# Changing a minibinder against the PA domain of SBT5.6

The target is the PA domain of the subtilisin-like protease SBT5.6 from Arabidopsis thaliana, and the starting design is an 85-residue minibinder. All structures and outcomes here come from calculation, not from laboratory measurement.

Target: FAPLVYASNVVVPGIALNETSQCLPNSLKPELVSGKVVLCLRGAGSRIGKGMEVKRAGGAGMILGNIAANGNEVPSDSHFVPTAGVTPTVVDKIL

Starting design: SAFIKVLKKYAPDKDYSGLTLKDLNKYNIRFNFNLGGDDDPDSVIQFGPGAESDEVLAKKLEKQLKKHGPAALKVILLVLKALKQ

Computed backbone of the complex, before any changes:
Amino acid sequence: FAPLVYASNVVVPGIALNETSQCLPNSLKPELVSGKVVLCLRGAGSRIGKGMEVKRAGGAGMILGNIAANGNEVPSDSHFVPTAGVTPTVVDKIL
Amino acid sequence: SAFIKVLKKYAPDKDYSGLTLKDLNKYNIRFNFNLGGDDDPDSVIQFGPGAESDEVLAKKLEKQLKKHGPAALKVILLVLKALKQ
Repeated sequence: FAPLVYASNVVVPGIALNETSQCLPNSLKPELVSGKVVLCLRGAGSRIGKGMEVKRAGGAGMILGNIAANGNEVPSDSHFVPTAGVTPTVVDKIL
Repeated sequence: SAFIKVLKKYAPDKDYSGLTLKDLNKYNIRFNFNLGGDDDPDSVIQFGPGAESDEVLAKKLEKQLKKHGPAALKVILLVLKALKQ
């Protein structure tokens, strides 16, 4: 079970503290992500790259959360996994 | 609502009480199921200002659940669970 994980709780060692939520390439632990939906935050890296990393780590899907700087405009992207784009308010409800 | 009826069809064991499209449309939520550059306009399900009708959203949802199976369903249900909290 354990259907949802926040990216910062499942990163490999060595990821900068301010980037642990970012689903950057090769940053996720596959053994903790496999079969799960991953909450990734916008900020660093490309949005499509975040979805690619979730897929690489075996994740079933992604929730892509805006941070305050992004406001409420959720992007329309074609990702490699099923993805929900959500506002900062919805991110707060998840966390 | 037609959207909720589709969810009940695919996940009958979940609690949908208190969920309405009116409440969902308080949030800008976009489900992107247009995987790998799929140009099917029914692959994007958007709530918030300018959202399509209940019937259109329900048809889109069922198409995407048939196409992408449990993964799409997991993403949707996790967002909806968060909104109920």

The binder pairs a short strand with a target strand, through backbone hydrogen bonds from its Arg30 and Asn32 to target Gly85 and Thr83. Binder Phe31 rests on target Ala84. In the following loop, binder Phe33 and Leu35 meet target Pro82, while the backbone bonds to target Ser78 and His79. The binder's fourth helix covers a largely nonpolar surface that includes target Leu4, Val37, Ile63, Pro82 and Val90.

Each candidate is made from, and compared with, the working design, meaning the best so far. Residues belong to the binder unless marked as the target's.

Candidate 1. With p.Phe31Thr and p.Gly36Gln, computed binding goes down. Gln36 adds loop contacts with target Ser78 and Phe80, but Thr31 only grazes target Ala84, where the aromatic ring sat, and Gly37 loses its bond to target Ser78. Lost packing on the strand is a plausible cause, though neither substitution is tested alone.

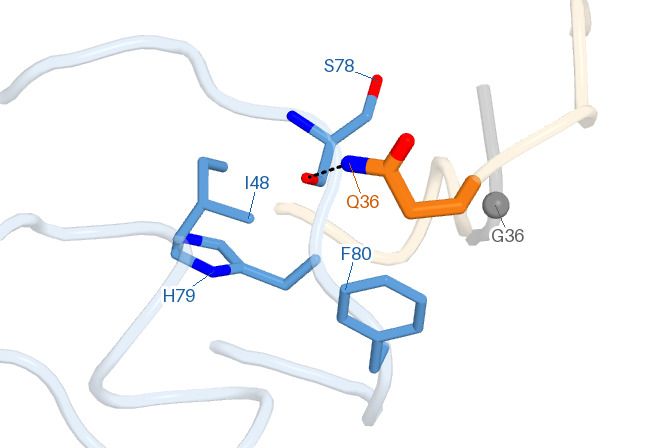
The p.Gly36Gln site, with the old residue in gray, the new side chain in orange, and target Ile48, Ser78, His79 and Phe80 in blue. Dashes in these pictures mark polar contacts in a single prediction; a bond that most other predictions lack is treated as absent in the text.

Candidate 2. The helix substitution p.Leu78Trp is predicted to be deleterious. Tryptophan keeps leucine's contacts with target Pro3, Leu4 and Val37, reaches target Phe1 and bonds to the backbone of target Ala2. However, Val75 loses touch with target Val37, so the bulky ring may disturb the seating of the helix.

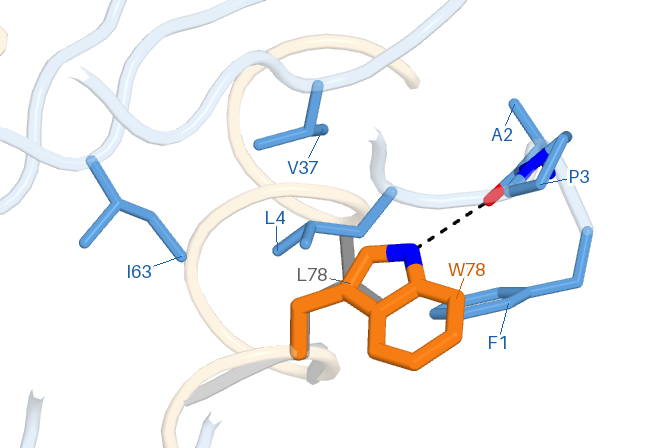
Substitution p.Leu78Trp beside target Phe1, Ala2, Pro3, Leu4 and Val37.

Candidate 3. The modelled interface deteriorates with p.Phe33Leu, just past the strand. Phenylalanine lies against target Pro82, which leucine scarcely reaches. Aromatic rings stack well on proline, and a smaller, branched side chain probably cannot supply the same surface.

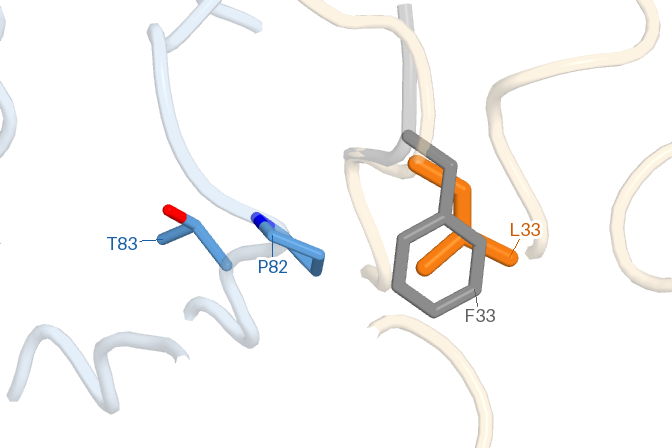
Substitution p.Phe33Leu with target Pro82 and Thr83.

Candidate 4. Just before the strand, p.Asn28Ser is predicted to be neutral. Asparagine bonds to the backbone of target Asn72, whereas the shorter serine only brushes that area. Either the bond matters little or new helix contacts with target Phe1 offset its loss. Asn28 stays.

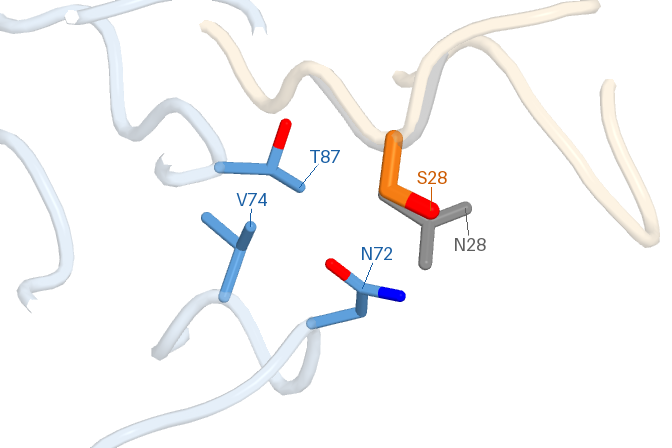
Substitution p.Asn28Ser near target Asn72, Val74 and Thr87.

Candidate 5. Combining p.Ala11Glu and p.Ala71Asp leaves computed binding about level. Loop position 11 has no lasting target contact in either form. On the helix, Asp71 keeps alanine's contact with target Pro82 and adds target Ala60, suggesting room for a somewhat larger residue. Neither substitution is kept.

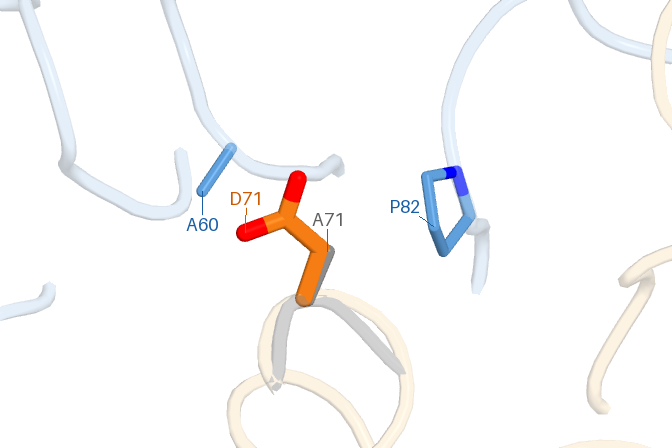
Substitution p.Ala71Asp with target Ala60 and Pro82.

Candidate 6. The pair p.Leu35Gly and p.Ala71Pro is predicted to be neutral. Glycine gives up leucine's packing on target Val81 and Pro82 and forms a backbone bond with target His79, while Pro71 touches target Ala60 as well as Pro82. Gains and losses may cancel, and the working design is unchanged.

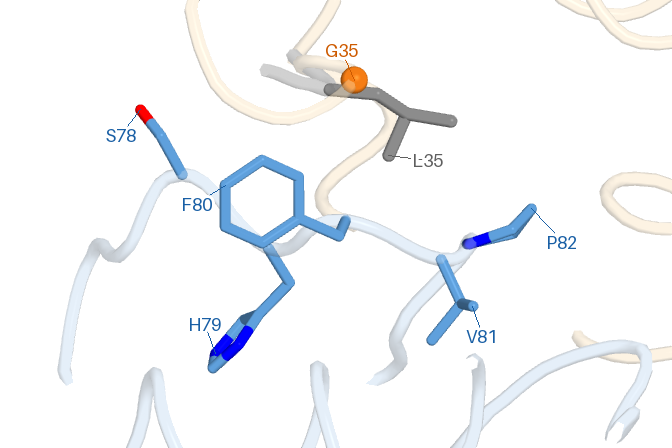
Substitution p.Leu35Gly along the target loop from Ser78 to Pro82.

Candidate 7. With p.Ala71Ser and p.Lys74Met, both on the helix, computed binding goes up slightly. Ser71 stays against target Pro82 and adds a hydrogen bond to the backbone of target Ala60. Met74 trades lysine's bond to target Gly35 for nonpolar contact with target Ala2, Val37 and Ala60. Either change could help, and both enter the working design.

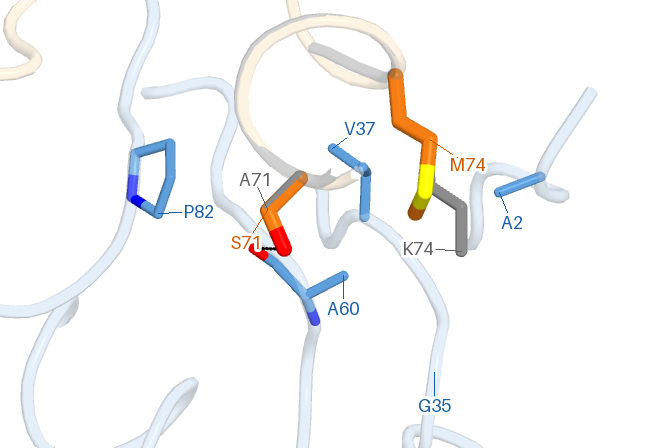
Substitutions p.Ala71Ser and p.Lys74Met among target Ala2, Gly35, Val37, Ala60 and Pro82.

Candidate 8. Introducing p.Asn28Tyr and p.Met74Val makes the modelled interface deteriorate. Tyr28 lies against target Asn72 and Thr87 but lacks asparagine's hydrogen bond. The short Val74 touches target Phe1 in place of methionine's partners, and Ser71 loses its bond to target Ala60. The cost cannot be assigned to one site.

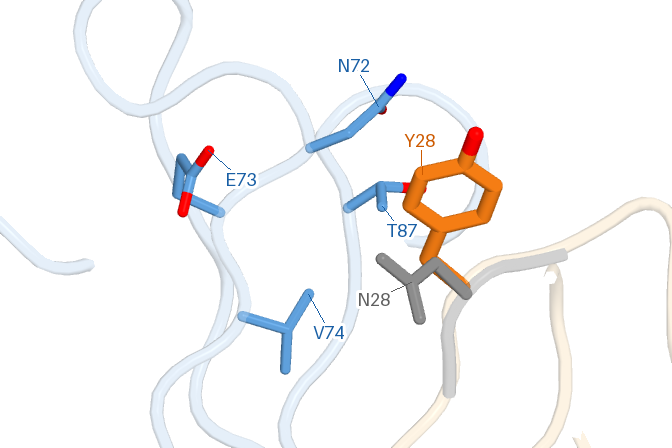
Substitution p.Asn28Tyr beside target Asn72, Glu73, Val74 and Thr87.

Candidate 9. Computed binding goes down with p.Lys14Leu and p.Asn32Arg. Loop position 14 touches target Phe1 either way. Arg32 preserves the strand pairing and adds hydrogen bonds to target Ser76, Asp77 and Ser78, but the backbones of Asn34 and Gly36 lose theirs to target Ser78 and His79. The new polar network may displace a more useful one.

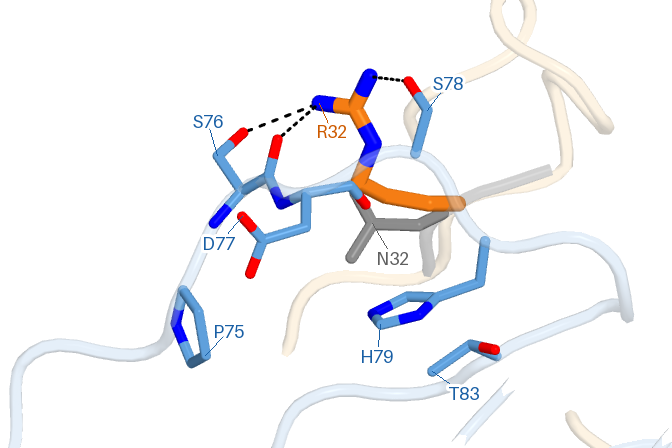
Substitution p.Asn32Arg with target Ser76, Asp77, Ser78 and Thr83.

Candidate 10. The loop substitution p.Asp38His is predicted to be deleterious. Aspartate only skims target Ser78, and histidine has no persistent contact. The effect seems indirect, since Asn34, Gly36 and Gly37 lose backbone bonds to target Ser78 and His79, as though the loop had changed shape.

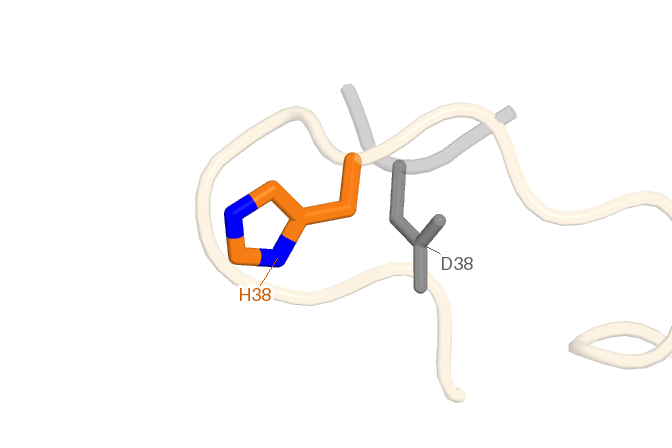
Substitution p.Asp38His, with no target residue near enough to draw.

Candidate 11. With p.Thr20Ser and p.Leu35Ala, the modelled interface deteriorates. Loop position 20 has no regular target contact before or after. Ala35 exchanges packing on target Val81 and Pro82 for a backbone bond to target His79. Glycine makes the same trade without a net penalty in candidate 6, so lost packing alone does not explain this result, and the accompanying substitutions may matter.

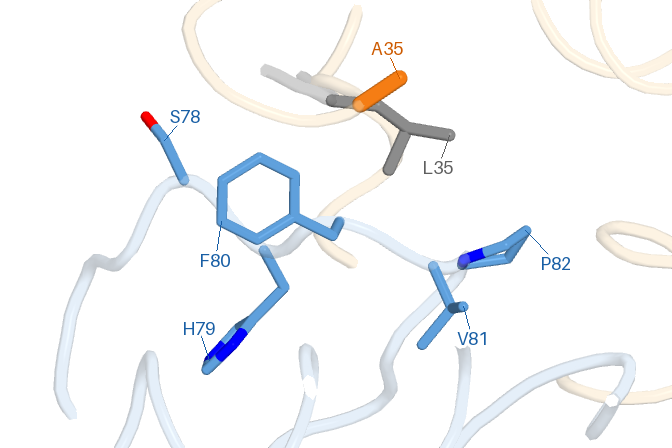
Substitution p.Leu35Ala near target His79, Val81 and Pro82.

Candidate 12. The reversion p.Met74Lys leaves computed binding essentially unchanged. Lysine regains its bond to the backbone of target Gly35 and gives up methionine's nonpolar contacts. The two arrangements appear comparable, which hints that Ser71 contributes to the small gain in candidate 7. Met74 stays.

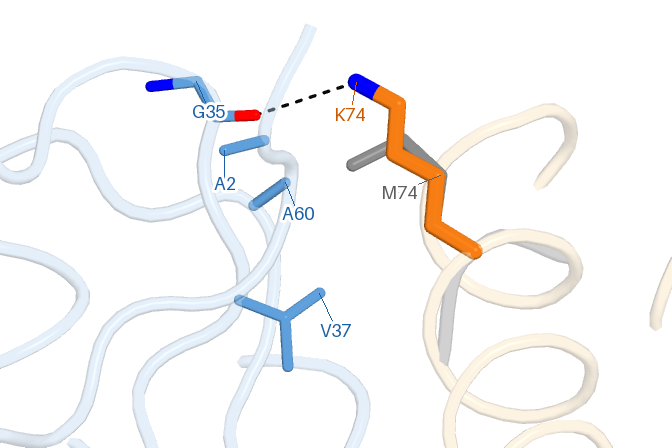
Substitution p.Met74Lys with target Ala2, Gly35, Val37 and Ala60.

Candidate 13. On the helix, p.Leu78Ile is predicted to be neutral. Isoleucine still contacts target Leu4 and Val37, and exchanges target Phe1 for Pro3 and Ile63, while binder Ser71 loses its bond to target Ala60. A side chain of leucine's size seems to fit better than tryptophan. Leu78 is retained.

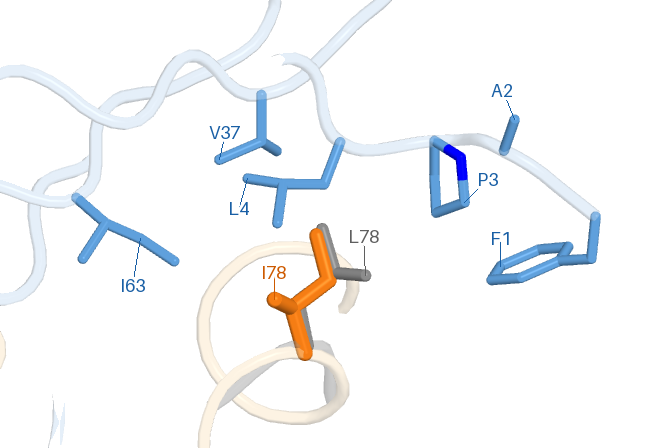
Substitution p.Leu78Ile among target Phe1, Pro3, Leu4, Val37 and Ile63.

Candidate 14. Together, p.Asn32Met and p.Lys84Leu are predicted to be beneficial. Met32 keeps the backbone pairing with target Thr83 and lays its flexible side chain along target Ser76, Asp77 and His79. Unlike in the arginine candidate, the backbone bonds of Asn34 and Gly36 survive, although that of Gly37 is lost. Helix position 84 has no consistent target contact in either form, so Met32 is the likelier cause, though it is not tested alone. Both are carried forward.

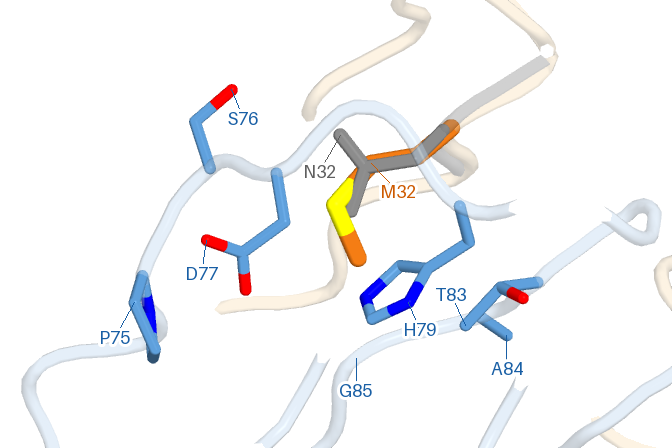
Substitution p.Asn32Met with target Ser76, Asp77, His79 and Thr83.

Candidate 15. With p.Ser71Val, the modelled interface improves slightly. In the working design, serine now touches target Ala60 and Pro82 without a hydrogen bond, and valine may suit those same nonpolar partners better. Gly36 and Gly37 also gain backbone bonds to target Ser78, while a few other contacts lapse. Val71 is kept.

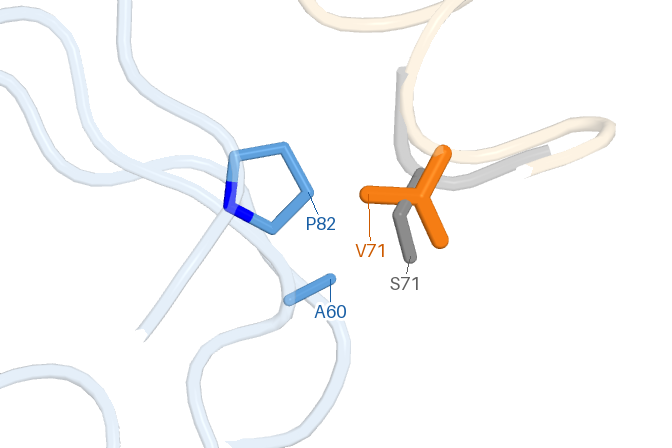
Substitution p.Ser71Val beside target Ala60 and Pro82.

The best design overall is candidate 15, which carries p.Asn32Met, p.Ala71Val, p.Lys74Met and p.Lys84Leu. Its computed binding is far better than that of the starting design, and its interface is predicted with confidence.

Final design: SAFIKVLKKYAPDKDYSGLTLKDLNKYNIRFMFNLGGDDDPDSVIQFGPGAESDEVLAKKLEKQLKKHGPVALMVILLVLKALLQ

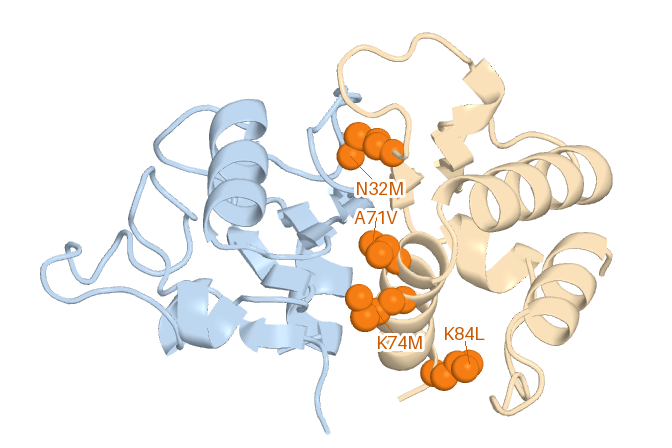
The final complex, with the target in pale blue, the binder in pale orange and the side chains that differ from the start as orange spheres.

Against this target, the predictions favor a binder strand paired through positions 30 and 32 with target Gly85 and Thr83, followed by a loop whose backbone holds target Ser78 and His79. They favor an aromatic ring at 33 against target Pro82 and, on the less certain evidence of paired substitutions, phenylalanine at 31 and methionine at 32. Leucine remains the cautious choice at 35.

On the helix, the predictions favor compact valine at 71 by a small margin, accept methionine or lysine at 74, and prefer leucine or isoleucine at 78. Tyr27, Val75, Val79, Ala82 and Leu83 supply further packing, but their alternatives are untested. The changes to avoid are tryptophan at 78, loss of the ring at 33, histidine at 38 and probably arginine at 32. Extra contacts appear to be a poor trade when they loosen the packing and backbone bonds already in place.